# Side-chain requirements of a minibinder against molybdopterin-guanine dinucleotide biosynthesis protein A

A methionine, set in a loop among nonpolar and acidic residues, marked the site studied on molybdopterin-guanine dinucleotide biosynthesis protein A from Halobacteria. A helical minibinder of 68 residues was varied against this target, each variant being made from, and compared with, the best design so far. All structures and effects came from computational predictions assessed at the interface, and none was measured.

Target sequence: MTGEDPPSYDTEELSDTLETDPRADPDVVGVVLAGGTSSRFGEANKLLADVDGESLVRHATRTLLRADLSAVVVVVGYEAESVRAVLSDLDVRVVTNPDYEDGLSTTVTTGLRAVGSADAVVFLPGDMPSVDPTTVEHLIDAYRAGVGTAIAAAYDGHRGNPVLFDRTHFDALRAVEGDVGGRPVFVASDDSALIDVPDPGVLMDIDTLEDLQ

Starting binder sequence: SEERYREAFEEFREALRRGDAGPFERFRETPTFQSLKEEARAAGDYSAFIQFQVELFEAQRAVREARR

Modelled complex:
Amino acid sequence: MTGEDPPSYDTEELSDTLETDPRADPDVVGVVLAGGTSSRFGEANKLLADVDGESLVRHATRTLLRADLSAVVVVVGYEAESVRAVLSDLDVRVVTNPDYEDGLSTTVTTGLRAVGSADAVVFLPGDMPSVDPTTVEHLIDAYRAGVGTAIAAAYDGHRGNPVLFDRTHFDALRAVEGDVGGRPVFVASDDSALIDVPDPGVLMDIDTLEDLQ
Amino acid sequence: SEERYREAFEEFREALRRGDAGPFERFRETPTFQSLKEEARAAGDYSAFIQFQVELFEAQRAVREARR
């Protein structure tokens, strides 16, 4: 559709917008993409690796739990029972993607099936442990203000994660195939926006699912 | 190790001084960065590697802001 760069707002610009044009209280559900990919060799599941005494996936999940979301869903795949175990005390709904070997798109689709009638979804890869909950709040605030229907966090001019999608994008997200997530839907949207946040965690390079897109 | 991270950071800082375009994007492709990532993966502990990346981003931002 368009190849043009989306508009970008910093947190100060966003705050001014909220003061002048508030919207209804939307039902936004968070989805941790923790499907992973299979490995033929005994490589440990990166989602279970440690950061400061807790697993990567647990950090990502707690980021969403600390934000003003109506619910948090975690989509698991590779070594699902081990991943469930490190989340067992958290107030989340864990769903299994049995097709995780077919690519990231199947983890996204599984998550969308679980969000039901939500107005919007926020996706966060499970291997991104350093995203600040305030970054998630900024995406939700931008959505409430009508800034866009596909809204991604950015740092220093570089698009990262998480990404929020209004339900108008759900059919397009379901149509994505292979080892691809929401990026093509974001890029193709005429109604996208970037929120430039002071959070470099939105760009961290661990072995994120985005490196495969 | 802490010494390996310090040496890697100095390599990155030198790239910043040269004014190379996209310094983080280029540095992440180097054997130095990939070796540290592999070390974290093998240990099952990303704490130091994540802190290292925070420092890279902060250094890159500081240089760009100082050019203004």

In the starting model, binder helix 4 laid Tyr46, Ile50, Gln53 and Phe57 along a largely nonpolar target surface that included this methionine, Met204. The preceding binder loop ran beside target Asp50, while basic residues on helices 2 and 3 reached acidic groups nearby.

## Helix 4 and the flanking salt bridges

When S47F was tried, predicted binding dropped sharply. Binder Ser47, near the start of helix 4, had formed a hydrogen bond to the backbone of target Asp52, and the variant could not be placed reliably on the target. Phenylalanine lacks the hydroxyl for that bond and may also have been too bulky so close to the target backbone.

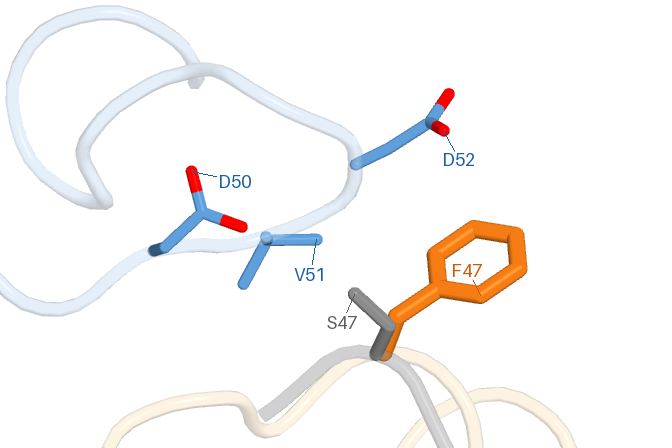
S47F beside target Asp50, Val51 and Asp52, with the old side chain in gray, the new one in orange and target residues in blue. In every panel, a dashed line is a polar contact in that particular model; the discussion ignores those that don't recur across predictions.

Once F33L+K37Y+R64K was introduced, the modelled interaction was severely undermined. On helix 3, Phe33 had only grazed target Asp205, whereas Lys37 had formed salt bridges with target Asp205 and Asp207. Arg64, on helix 4, had paired with target Asp156. No dependable arrangement emerged for the variant. Removing a positive charge beside an acidic loop was a plausible cause, although the replacements could not be separated.

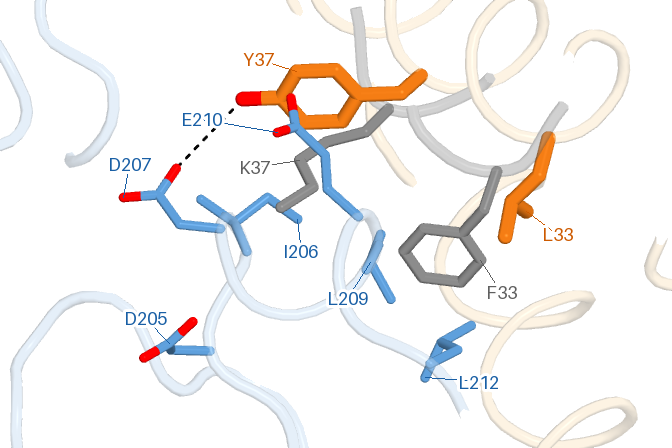
K37Y and F33L near target Asp205, Ile206, Asp207 and Leu209.

Y46L+Q53E+A59E gave a much worse predicted binder. Leu46 kept the contacts of the tyrosine, but Glu53 lost the hydrogen bond to the backbone of target Asp205, and binder Ile50 no longer touched target Val51 or Pro129. Binder Arg41 also lost its salt bridge to target Glu43, while position 59 made no consistent contact in either form. A smaller side chain at 46, or added negative charge near an aspartate, may have outweighed new hydrogen bonds from binder Lys37 and Ser47.

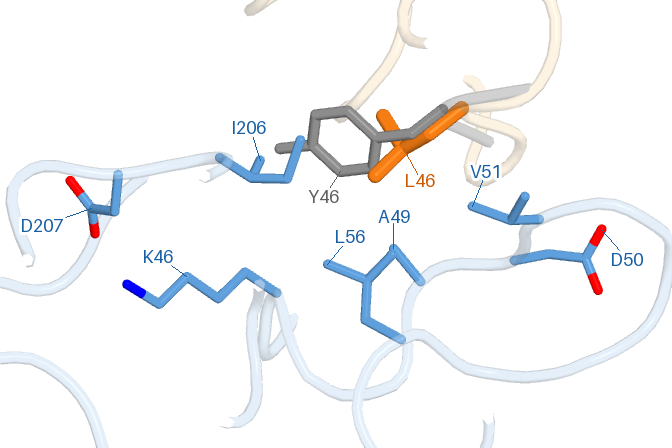
Y46L among target Ala49, Asp50, Leu56 and Ile206.

The R28N+Y46Q+I50Q variant was predicted to bind far worse. Arg28, on helix 2, had formed salt bridges with target Asp205 and Asp211. Binder Tyr46 had rested against target Ala49, Leu56 and Ile206, and binder Ile50 against target Val51, Pro129 and Ile206. The variant had no well-defined bound position. Polar amides probably suited this nonpolar patch poorly, though the loss of arginine could also have contributed.

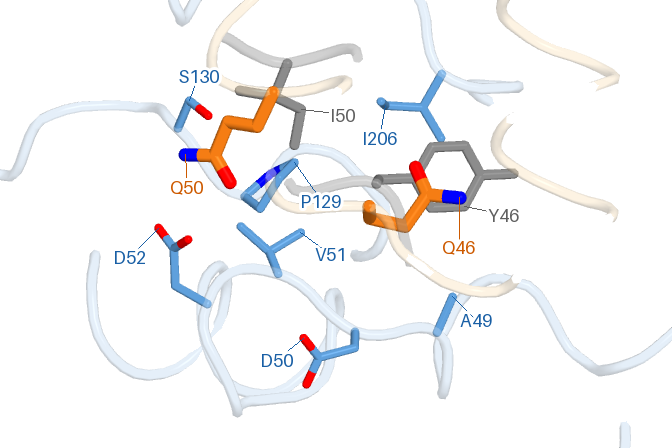
I50Q and Y46Q, laid onto the earlier design's pose, with target Ala49, Val51, Pro129 and Ile206.

Y46A was tried alone, and computed binding fell steeply. The binder adopted a different pose, in which Ala46 touched target Leu209 and had neither the former packing nor the backbone hydrogen bond with target Asp50. Since alanine can make the same backbone bond, the result suggested that a large side chain held this segment in place. The starting sequence remained the best design so far.

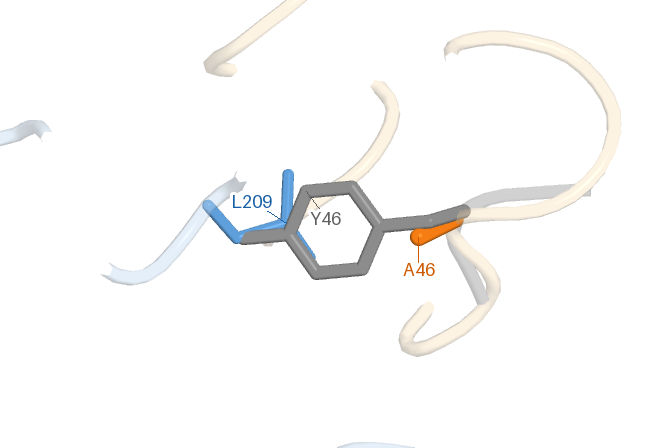
Y46A beside target Leu209, with the old binder laid onto the new pose.

## The binder loop and the aromatic face of helix 4

With G44F+Q53I+R64K in place, the predicted interaction was strengthened. Binder Gly44 had offered only a backbone hydrogen bond to target Asp50; Phe44 kept it and spread its ring over target Ala44, Asn45, Leu48 and Ala49. Ile53 stayed against target Met204 without the glutamine's hydrogen bond, and Lys64 preserved the salt bridge to target Asp156. On helix 2, Phe24 reached target Leu209, while Arg28 lost its pairing with target Asp205. The added packing offered a reasonable explanation, but this variant isolated no single replacement. All three were carried forward.

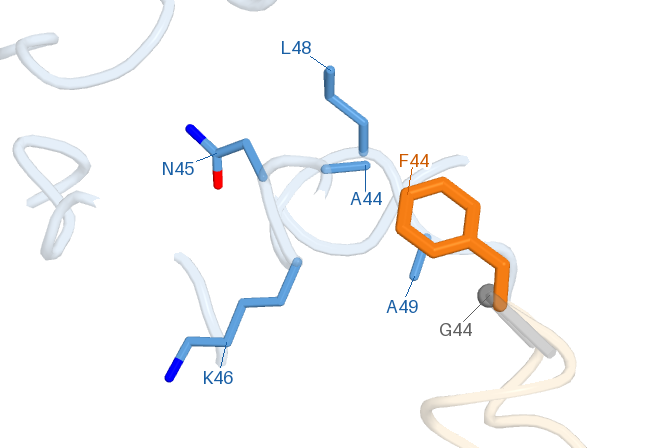
G44F against target Ala44, Asn45, Lys46, Leu48 and Ala49.

K37R+D45F+F57I produced a far weaker binder in the prediction, with no trustworthy placement. Binder Lys37 had by then only brushed the target, and binder Asp45 had lain against target Asp50. Phe57 of helix 4 had covered target Tyr155, Pro200, Leu203 and Met204. A smaller, branched isoleucine might not have spanned that patch, and a ring at 45 might have suited its polar surroundings poorly.

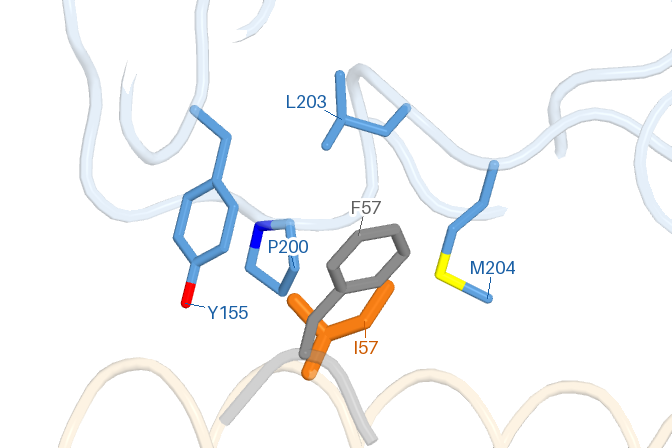
F57I facing target Tyr155, Pro200, Leu203 and Met204.

As for the Y46F variant, it was expected to bind about as well as the best design so far. Phe46 retained the packing against target Ala49 and Ile206 and the backbone bond with target Asp50, although it no longer reached target Leu56. Binder Phe24 and Arg61 also lost some packing. The tyrosine hydroxyl therefore appeared dispensable, but with no gain from its removal, Tyr46 was kept.

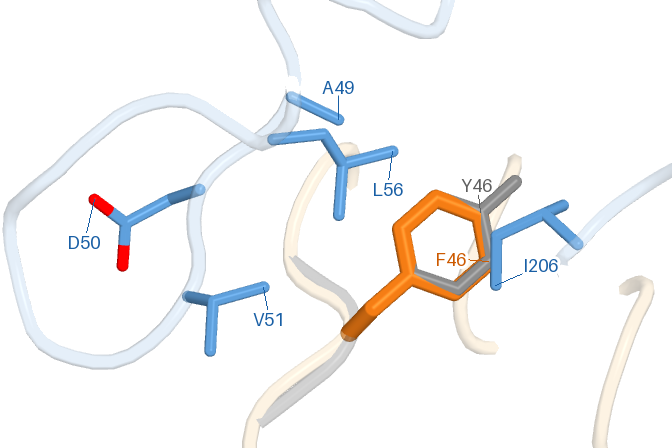
Y46F with target Ala49, Asp50, Val51, Leu56 and Ile206.

When F57Q was tried, binding declined in the model. Gln57 still lay against target Tyr155 and Pro200 but gave up target Leu203 and Met204, and binder Phe24 and Ile50 lost contact with target Leu209 and Val51, respectively. New hydrogen bonds from binder Arg28 and Arg61 to the target backbone did not compensate. The ring's value apparently lay in covering the whole nonpolar patch.

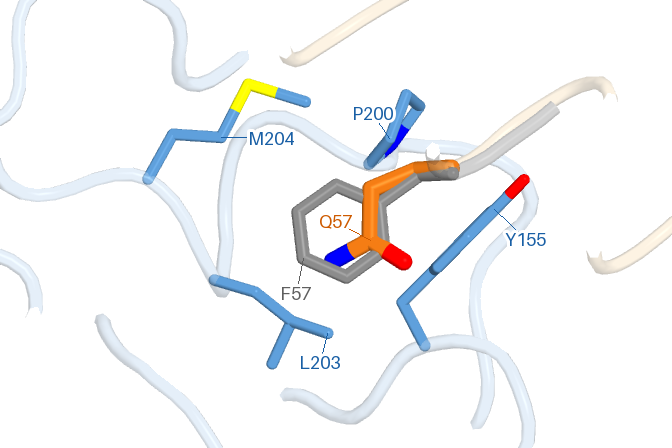
F57Q beside target Tyr155, Pro200, Leu203 and Met204.

Once D45E was made, the computed interaction became stronger. Like the aspartate, binder Glu45 lay against target Asp50, with their negative charges still close. The visible difference was nearby, where binder Ser47 gained a hydrogen bond to the side chain of target Asp52. The extra methylene may have let the loop settle more favorably, but the contacts explained the gain only in part. Glu45 became part of the best design so far.

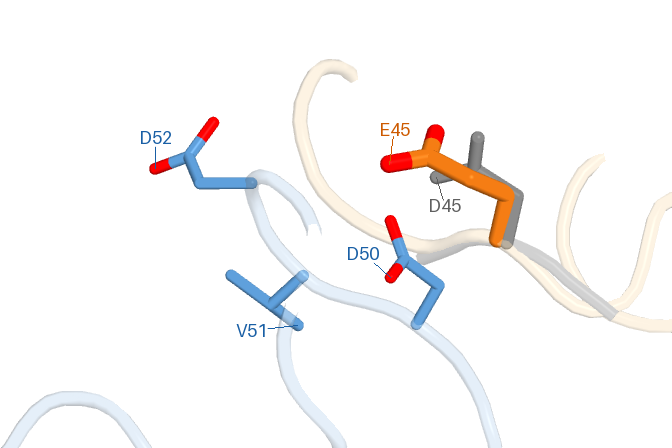
D45E next to target Asp50, Val51 and Asp52.

K37L+F44Y+F57W brought essentially no change in predicted binding. Binder Leu37 exchanged the lysine's hydrogen bond to the backbone of target Asp207 for packing against target Glu210. Tyr44 kept most of the ring contacts and formed a hydrogen bond to the backbone of target Asn45, while Trp57 gained target His158 and lost target Met204. Binder Arg28 and Tyr46 also made new contacts. Other aromatic residues thus seemed acceptable at 44 and 57, although gains and losses could have cancelled. The set was not retained.

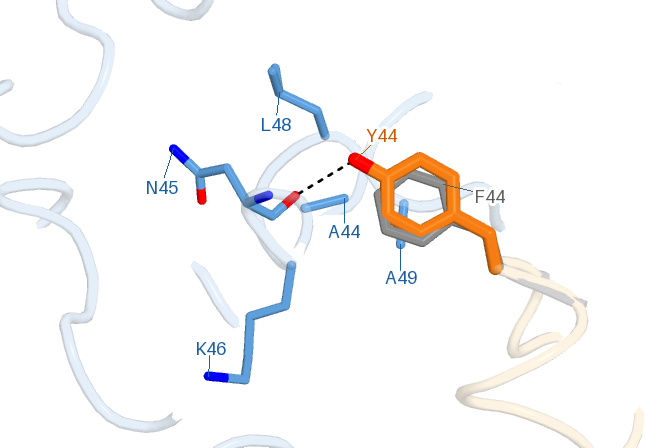
F44Y alongside target Ala44, Asn45, Leu48 and Ala49.

The F44V variant bound much worse, according to the model. Binder Val44 maintained the backbone bond with target Asp50 and touched target Ala44 and Ala49, but fell short of target Asn45 and Leu48. Binder Arg41 also came close to the like charge of target Arg40. This single replacement indicated that nonpolar character was insufficient at 44 and that the reach of the ring mattered.

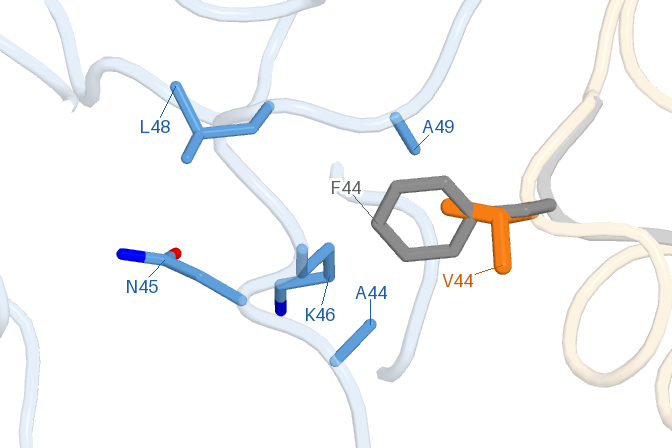
F44V opposite target Ala44, Asn45, Leu48 and Ala49.

## Helix 2, the loop and the charged margins

R28D was tried, and modelled binding dropped greatly. In the best design so far, binder Arg28 had leaned on target Leu209; Asp28 instead formed a salt bridge with target Arg159 in a different pose. A carboxylate was perhaps repelled by the acidic stretch around target Leu209, and the new ion pair evidently did not repay the loss of the original arrangement.

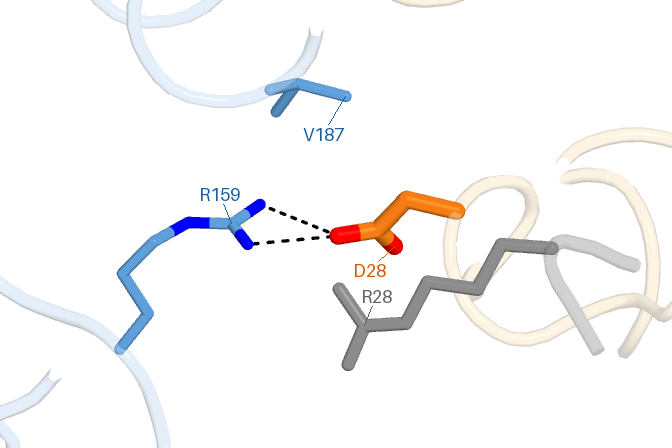
R28D with target Arg159 and Val187, the old binder being laid onto the new pose.

After E45M was made, the predicted interaction was badly weakened, and no reliable complex was obtained. The replacement removed the like-charge approach between binder Glu45 and target Asp50, which on simple electrostatic grounds should have helped. The contacts did not explain the result. Together with the earlier variant containing D45F, it hinted that this loop position preferred a polar or acidic residue.

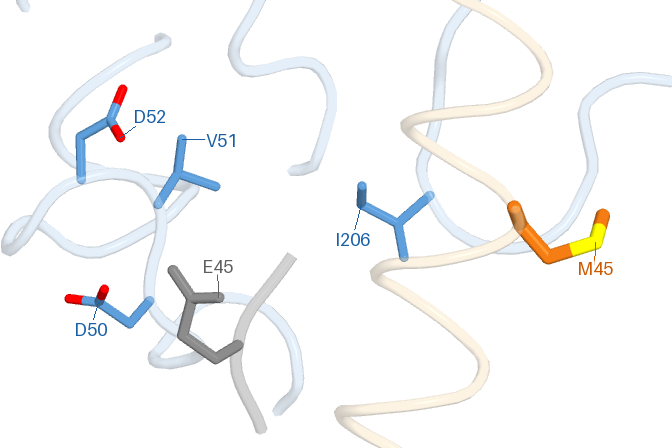
E45M, laid onto the earlier design's pose, near target Asp50, Val51, Asp52 and Ile206.

F44G yielded a far poorer predicted binder, whose position on the target was uncertain. Glycine removed the ring that had covered target Ala44, Asn45, Leu48 and Ala49, and probably loosened the binder loop. The starting design had docked with glycine here, so the other retained replacements may have left the binder more dependent on Phe44.

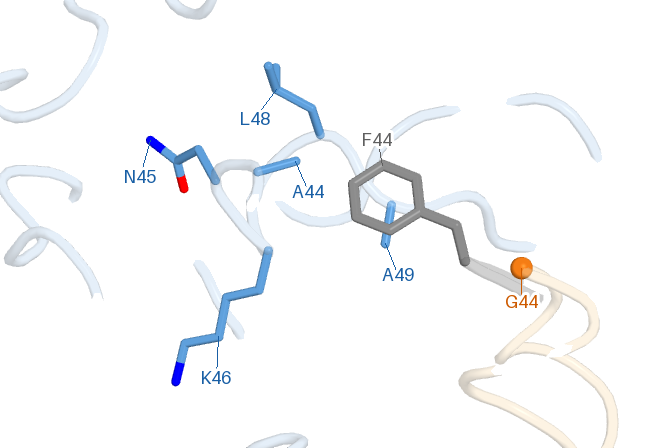
F44G, laid onto the earlier design's pose, with target Ala44, Asn45, Leu48 and Ala49.

For the R28F+F44Y+V54G variant, the prediction was much weaker binding. No convincing pose replaced the one in which binder Arg28 had met target Leu209 and binder Val54 had met target Met204. Tyr44 had been tolerated in another combination, which made the other replacements likelier causes. Glycine at 54 would remove packing and could destabilize helix 4, while phenylalanine at 28 would remove a positive charge near an acidic surface.

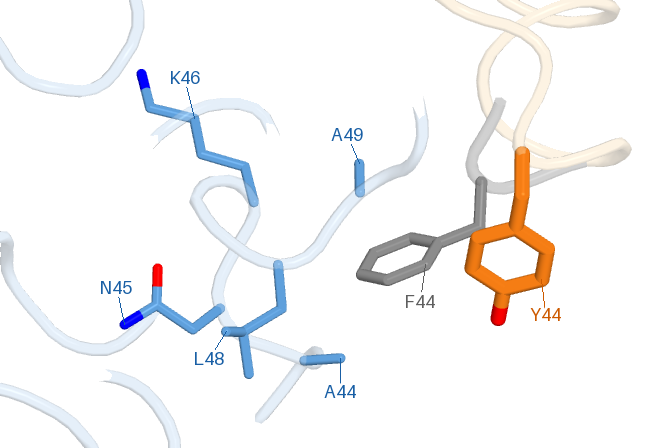
F44Y, laid onto the earlier design's pose, beside target Ala44, Asn45, Leu48 and Ala49.

When R61Y was tried, computed binding decreased. Arg61, on helix 4, had lain against target Tyr155 and Asp156, formed a salt bridge with target Asp196 and donated a hydrogen bond to the backbone of target Val197. Tyr61 kept only the Asp156 contact, and binder Lys37 lost its bond to the backbone of target Asp207. A neutral ring apparently could not replace the charge and hydrogen bonding of the guanidinium group.

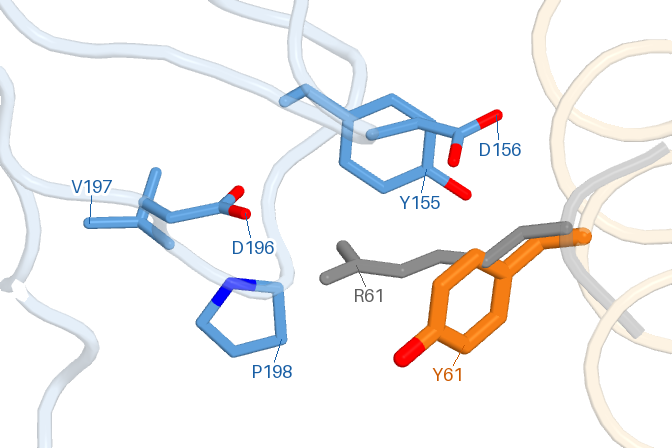
R61Y among target Tyr155, Asp156, Asp196 and Val197.

## The interface as a whole

The best design overall carried G44F+D45E+Q53I+R64K. It was predicted to bind better than the starting design, and its interface was modelled with confidence.

Final binder sequence: SEERYREAFEEFREALRRGDAGPFERFRETPTFQSLKEEARAAFEYSAFIQFIVELFEAQRAVKEARR

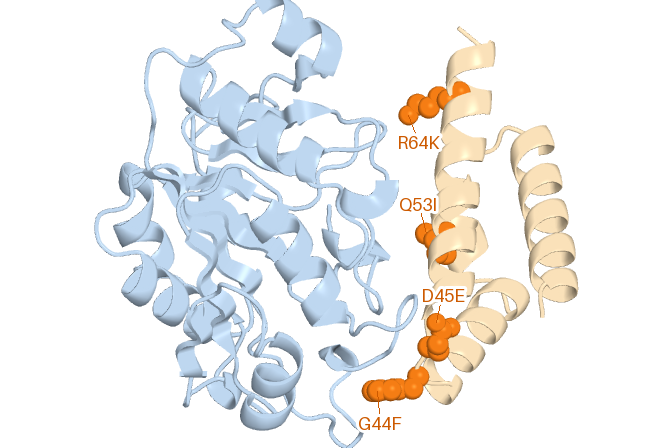
The whole final complex, with the target in pale blue, the binder in pale orange and side chains that differ from the start as orange spheres.

The predictions favored a binder with aromatic side chains at 44, 46 and 57. These covered, respectively, the target segment around Leu48, the target surface at Ala49 and Ile206, and the patch between target Tyr155 and Met204. Nonpolar binder residues at 50, 53 and 54 gathered around that methionine, although none was varied alone. Backbone hydrogen bonds from binder positions 44 and 46 to target Asp50 aligned the loop, supported by a small hydroxyl-bearing residue at 47.

At the margins, the models preferred binder glutamate at 45 and arginine at 28 and 61, with a basic residue retained at 64 opposite target Asp156. They disfavored small side chains at binder positions 44 and 46, a polar amide at 57, a bulky ring at 47, methionine at 45, negative charge at 28 and tyrosine at 61. Exchanging one aromatic residue for another could leave predicted binding intact, whereas every variant that removed the ring at 44, 46 or 57 was predicted to bind less well.